Designing a nanobody against archaeal ribosomal protein L14e

The most distinctive residue at this site is a strand glutamate on which hydrogen bonds from the starting nanobody's CDR1 and CDR3 converge. It belongs to the target, archaeal 50S ribosomal protein L14e. All structures and binding outcomes here are computed predictions, not assay results.

Target: MIDAGRVCTKKTGRDTGERCVIINVLDDTFVEIVTKGRKQARKVNISHLVPLDQTVDPKSEEQIKAALSTA

Starting binder: QVQLVESGGGLVQAGDSLRVSCAGSGFIMSLYDMGWFRQAPGKEREFVASITTDGTTKYADSVRGRFTISRDNAESMMYLQMNSLKPEDTAVYYCAARSGYDYDTTKEENYHYWGQGTQVTVSS

Structure prediction before any mutation:
């Protein structure tokens, strides 16, 4: 399920397999994500993401940081 | 829902200072580049100033040296300090936010979130 707070992995791009968190859903095609290596929100196509069974509060910097850590 | 709300506009005299504010809610402001744009009556909206997530600022040539953009991410606030105001600065001032780091911060089409504006009027 694609929703704000969803933890995903990236299918394609320079960071394939990297964990990310959806910060905001823009429309049926695009969302904004953050990653550990790129903390600025970025617009990406939903089709480039694999949703995981984990969600966090998209307004909590601490939860987002924890989810992006593989620890 | 992301919301941006400007405040602090008003009527001032040429040479005066005024600070306008932008309150953000529904998002983590520190993750976004922020900007100020303005629109005078009968004109297209134009870039005024921007501040990136890492604090880098840009200014339109017409305001450089007079205006200062700043942000307080902890309070979800952005500010525009406007000094030495001129009648030409009369406009509705809009705050805006954008995602992505690869795009030009001076172009309004690169900003996804917009406030409703605050009127600044500078009389001579």

Numbering is sequential along each chain, not by an antibody scheme. The glutamate is target E32. Nearby on the target are hydrophobic I23 and V34, a loop carrying K39, Q40 and A41, and charged K59 and E61. Every change is made in the binder, on the best design so far.

1. I28V/S99E. In CDR1, I28 rests against target K59 and E61; in CDR3, S99 hydrogen-bonds to target E32. The variant is predicted to underperform the start by a wide margin. No reliable pose emerges, plausibly because the new glutamate repels E32.

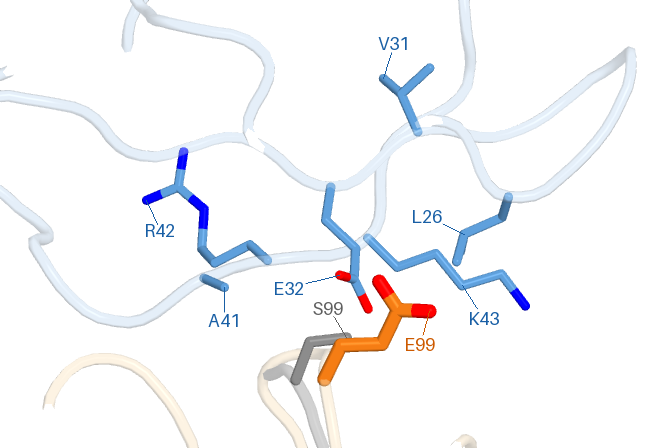
S99E is overlaid on the earlier pose near target E32 and A41, with the old side chain gray, the new orange and target residues blue. Each close-up shows one of several predicted models, with close polar atoms joined by dashes; only those that persist from model to model count as bonds in the text.

2. L31Y/T53V. L31 in CDR1 covers target I23 and V34, and T53 in CDR2 touches target Q40. Predicted binding is improved, and both changes carry forward. Y31 keeps the old contacts, including a backbone bond to target A41, and adds K39, E61 and I64, while V53 stays on Q40. The ring's wider coverage probably helps, though valine may contribute.

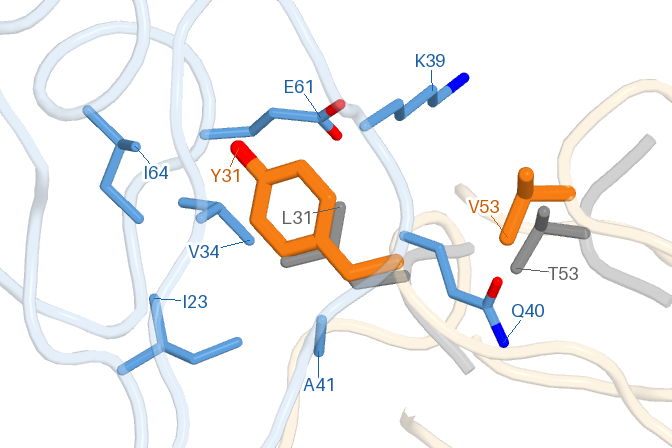
L31Y/T53V is shown with target I23, V34, Q40 and I64.

3. I28V/S30A/Y31F. I28 contacts target K59 and E61, S30 hydrogen-bonds to E61, and Y31 spans the hydrophobic patch. What happens to predicted binding is that it stays about level, so nothing is kept. V28 retains its partners, A30 only touches E61, and F31 holds target I23, V34 and I64 but loses K39 and E61. Both hydroxyls look dispensable, unless V28 offsets their loss.

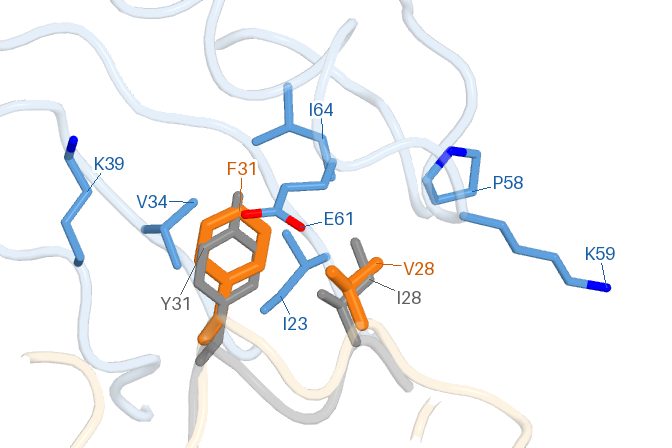
Y31F/I28V is shown with target I23, V34, K59 and E61.

4. I28V/Y111W. I28 lies against target K59 and E61, while Y111 in CDR3 has no lasting target contact. The target is expected to be bound better than by the best design so far, and both changes stay. V28 has the same partners and W111 still has none, so the contacts don't explain the gain.

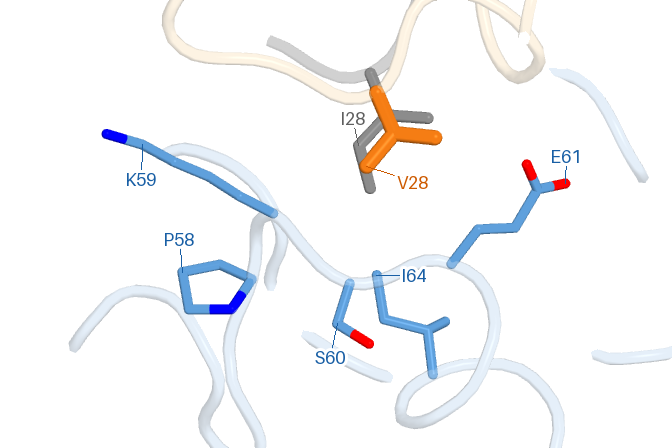
I28V appears beside target K59 and E61.

5. S30Y/G100L. S30 hydrogen-bonds to target E61, and the backbone of G100 in CDR3 bonds to target Q40 and A41. Swap these in and the binder is predicted to end up far weaker. Y30 bonds to target K39 and L100 to the backbone of A41 and K43, but binder V28 and Y31 both lose E61. The added bulk may shift the loops out of their fit.

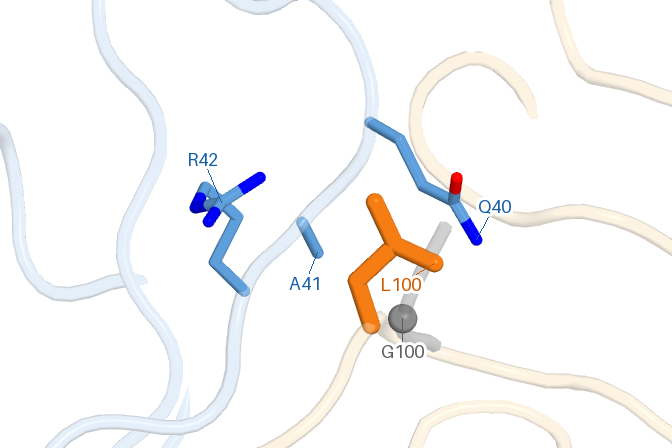
G100L appears beside target Q40, A41 and R42.

6. Y31Q/Y113E. Y31 covers the hydrophobic patch, and Y113 in CDR3 hydrogen-bonds to target N24 and E32. This variant is computed to fall far short of the best design so far, with no dependable pose. Losing both rings and bringing an acid toward E32 could each be responsible.

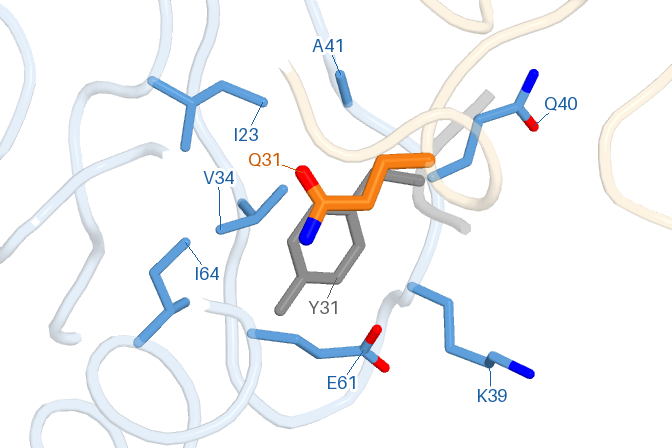
Y31Q is drawn with target I23, V34 and I64.

7. G26D/D33S/H112D. In CDR1, G26 grazes target K59 and D33 hydrogen-bonds to target Q40; H112 in CDR3 now has no steady partner. Modelled binding is improved, and all three carry forward. D26 forms a salt bridge with K59, and S33 keeps the Q40 bond. The bridge is the likeliest benefit, since D112 sits near the like-charged target E32, but no variant isolates it.

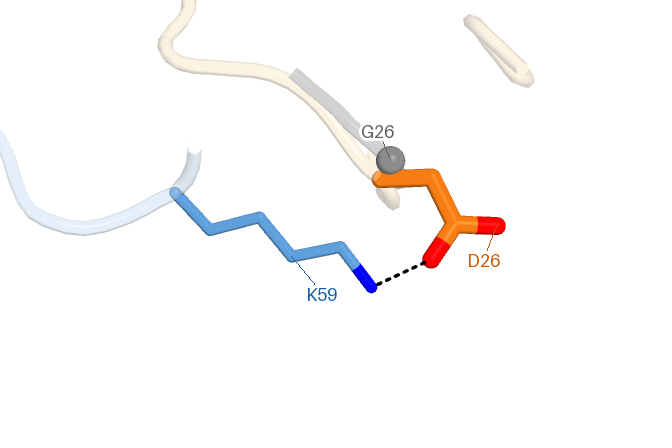
G26D is drawn with target K59.

8. S33K/Y101Q. S33 hydrogen-bonds to target Q40, while Y101 in CDR3 lies against that residue and bonds to its backbone. Predicted binding goes down. K33 touches Q40 without bonding, Q101 hardly reaches it, and binder R98 loses its backbone bond there. A looser hold on this glutamine is the likely cost.

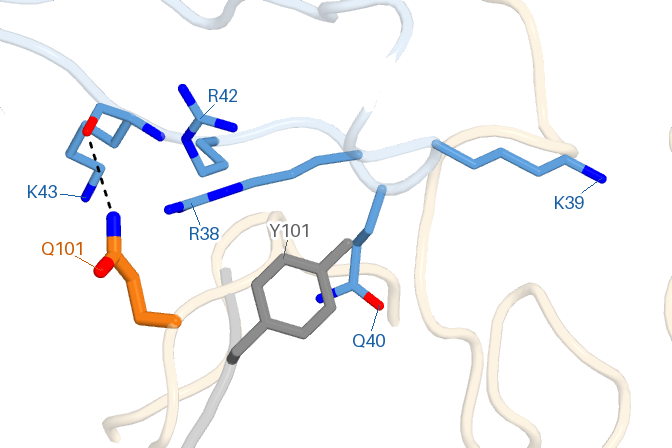
Y101Q is shown near target K39, Q40 and R42.

9. V53Q/Y101S. V53 sits against target K39 and Q40, and Y101 also holds Q40. The target is expected to be bound less well than by the best design so far. Q53 keeps only Q40, and S101 makes no lasting contact. Serine is probably too short to replace the ring, and losing K39 may add to the cost.

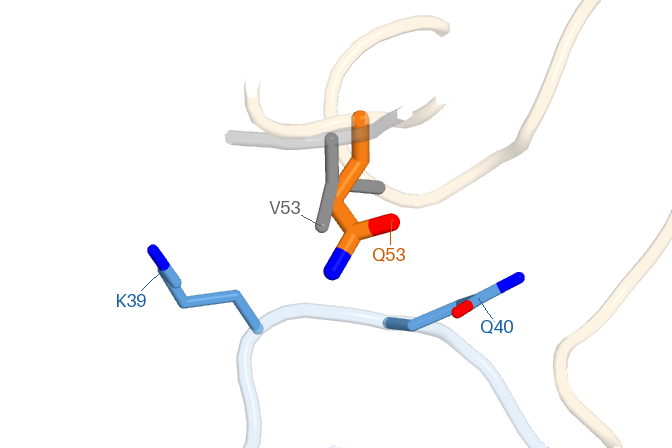
V53Q is shown near target K39 and Q40.

10. R98Q/G100T. Both CDR3 residues bond to target Q40 through their backbones, and G100 also pairs with target A41. With these swapped in, the binder ends up weaker in the prediction. Q98 keeps its bond, whereas T100 loses both and only brushes the loop. As with leucine, a side chain at 100 may disturb the close approach glycine allows.

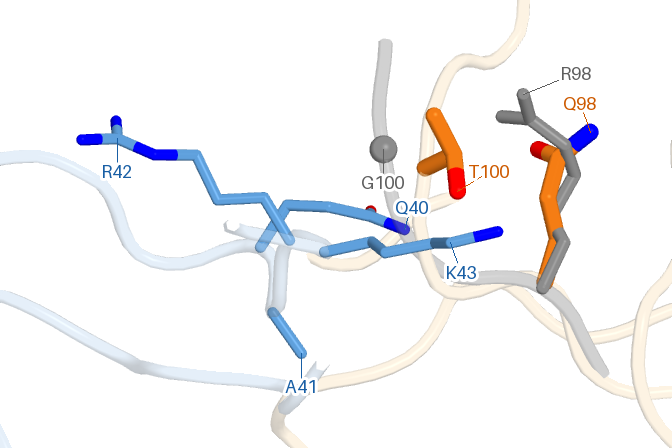
G100T/R98Q appears with target Q40, A41 and K43.

11. Y31K/S99T. Y31 spans the hydrophobic patch, and S99 hydrogen-bonds to target E32. The variant is predicted to underperform the best design so far badly. K31 gains a salt bridge to target E61 but leaves K39 and I64, T99 loses the E32 bond, and binder D26 loses target K59. The new charge pair apparently cannot repay those losses.

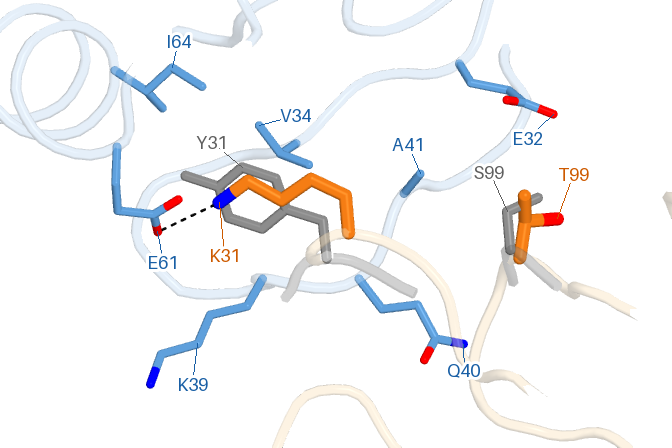
Y31K/S99T appears with target E32, V34 and E61.

12. S33N/Y113F. S33 hydrogen-bonds to target Q40, and Y113 to target N24 and E32. Computed binding is severely impaired. N33 scarcely meets Q40, binder R98 loses its bond there, and F113 lies against target L26 and E32 with no hydroxyl to offer. Losing hydrogen bonds at both spots probably explains the large drop.

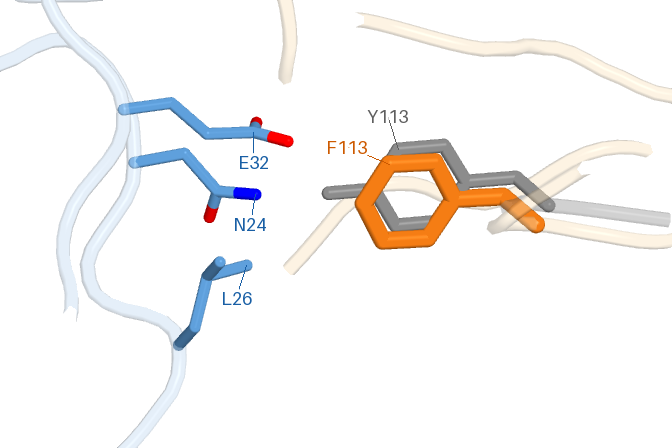
Y113F is drawn with target N24, L26 and E32.

13. V28G/Y31S. V28 rests on target K59 and E61, and Y31 on the hydrophobic patch. Predicted binding drops. G28 makes only glancing contact, and S31 keeps just target I23 and the A41 backbone bond. Binder D26 and S30 lose their polar links, although binder N73 gains one to target E61. The smaller residues likely leave CDR1 poorly seated.

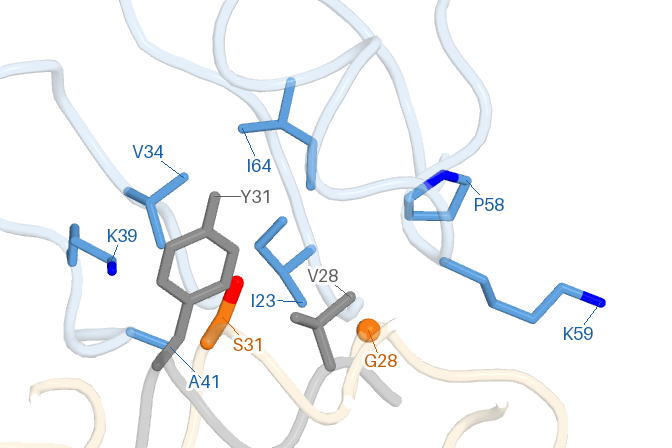
Y31S/V28G is drawn with target I23, V34 and K59.

14. Y31F/V53I/Y113F. Y31 covers the patch, V53 touches target K39 and Q40, and Y113 bonds to target N24 and E32. The target is predicted to be bound worse than by the best design so far. F31 loses target K39 and E61, I53 keeps its partners, and F113 loses both hydrogen bonds. Since Y31F was tolerated in variant 3, Y113F is the main suspect.

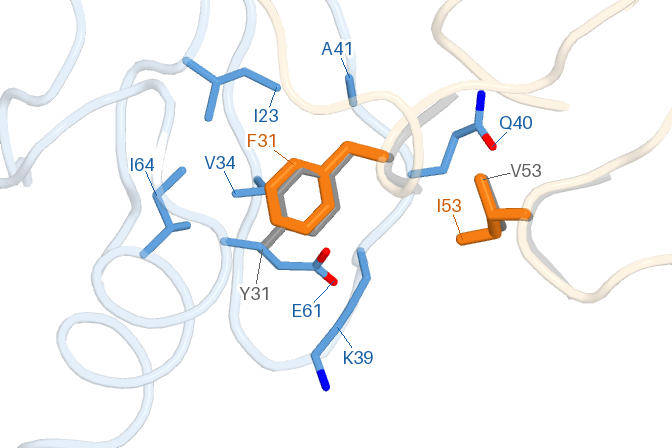
Y31F/V53I is shown with target I23, V34, K39 and Q40.

15. Y32F/S33Y. Binder Y32 touches target I23 and A41 and hydrogen-bonds to target E32, while S33 bonds to target Q40. Make these swaps and you get a weaker predicted binder. Both new rings make contact without bonding, and binder Y31, R98 and Y113 lose their links to target I23, Q40 and N24, respectively. The missing hydroxyl at 32 and crowding at 33 may both matter.

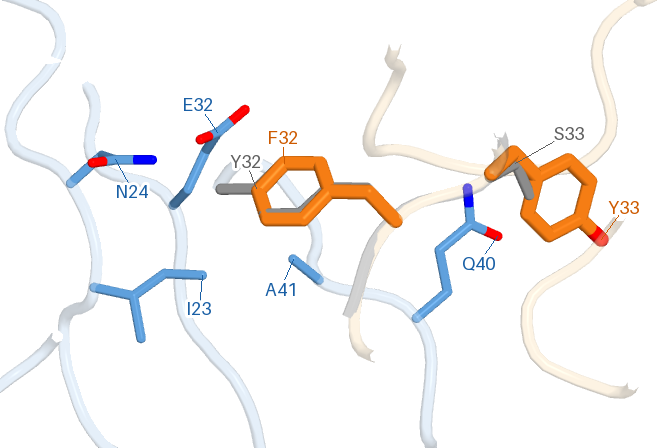
Y32F/S33Y is shown with target I23, E32 and Q40.

16. D26W/Y31D. D26 forms the salt bridge to target K59, and Y31 covers the hydrophobic patch. The variant is predicted to trail the best design so far by a long way, and no trustworthy pose emerges. Removing the bridge while placing a charge against hydrophobic side chains is the probable cause.

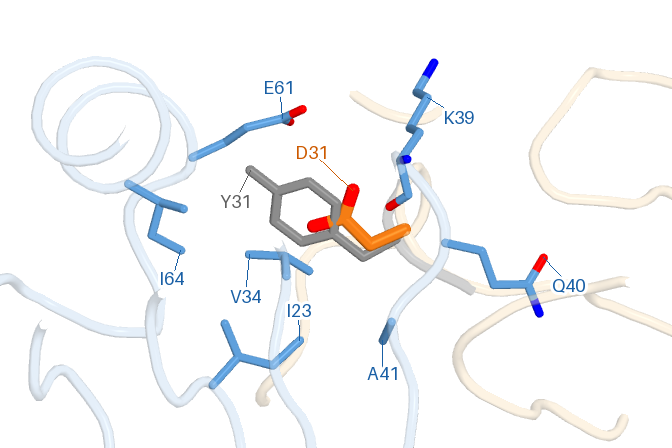
Y31D is overlaid on the earlier pose near target I23, V34 and I64.

The overall best is variant 7, which carries G26D/I28V/L31Y/D33S/T53V/Y111W/H112D. It is predicted to bind far better than the start, with a confidently modelled interface.

Final binder: QVQLVESGGGLVQAGDSLRVSCAGSDFVMSYYSMGWFRQAPGKEREFVASITVDGTTKYADSVRGRFTISRDNAESMMYLQMNSLKPEDTAVYYCAARSGYDYDTTKEENWDYWGQGTQVTVSS

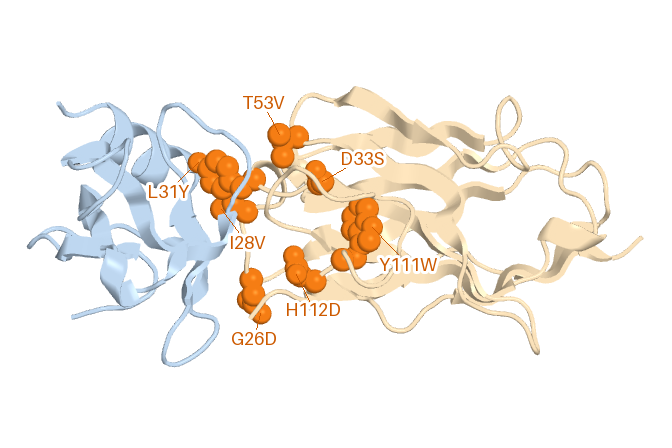
The final complex shows the target in pale blue and the binder in pale orange, with side chains that differ from the start as orange spheres.

So what does this target want? Bearing in mind that the changes always came in groups, the predictions favor an aromatic ring at binder position 31, over target I23, V34 and I64. Around target E32 they favor the hydroxyls of binder Y32, S99 and Y113. At the target's Q40 loop they favor a small hydrogen-bonding residue at 33, a compact hydrophobic one at 53, glycine at 100 and tyrosine at 101. An acid at 26, with valine nearby at 28, appears to suit target K59.

The predictions argue against acids at 99 or 113, small, polar or charged replacements for the ring at 31, bulk at 33 or 100, and removing the hydroxyls that bond to target E32.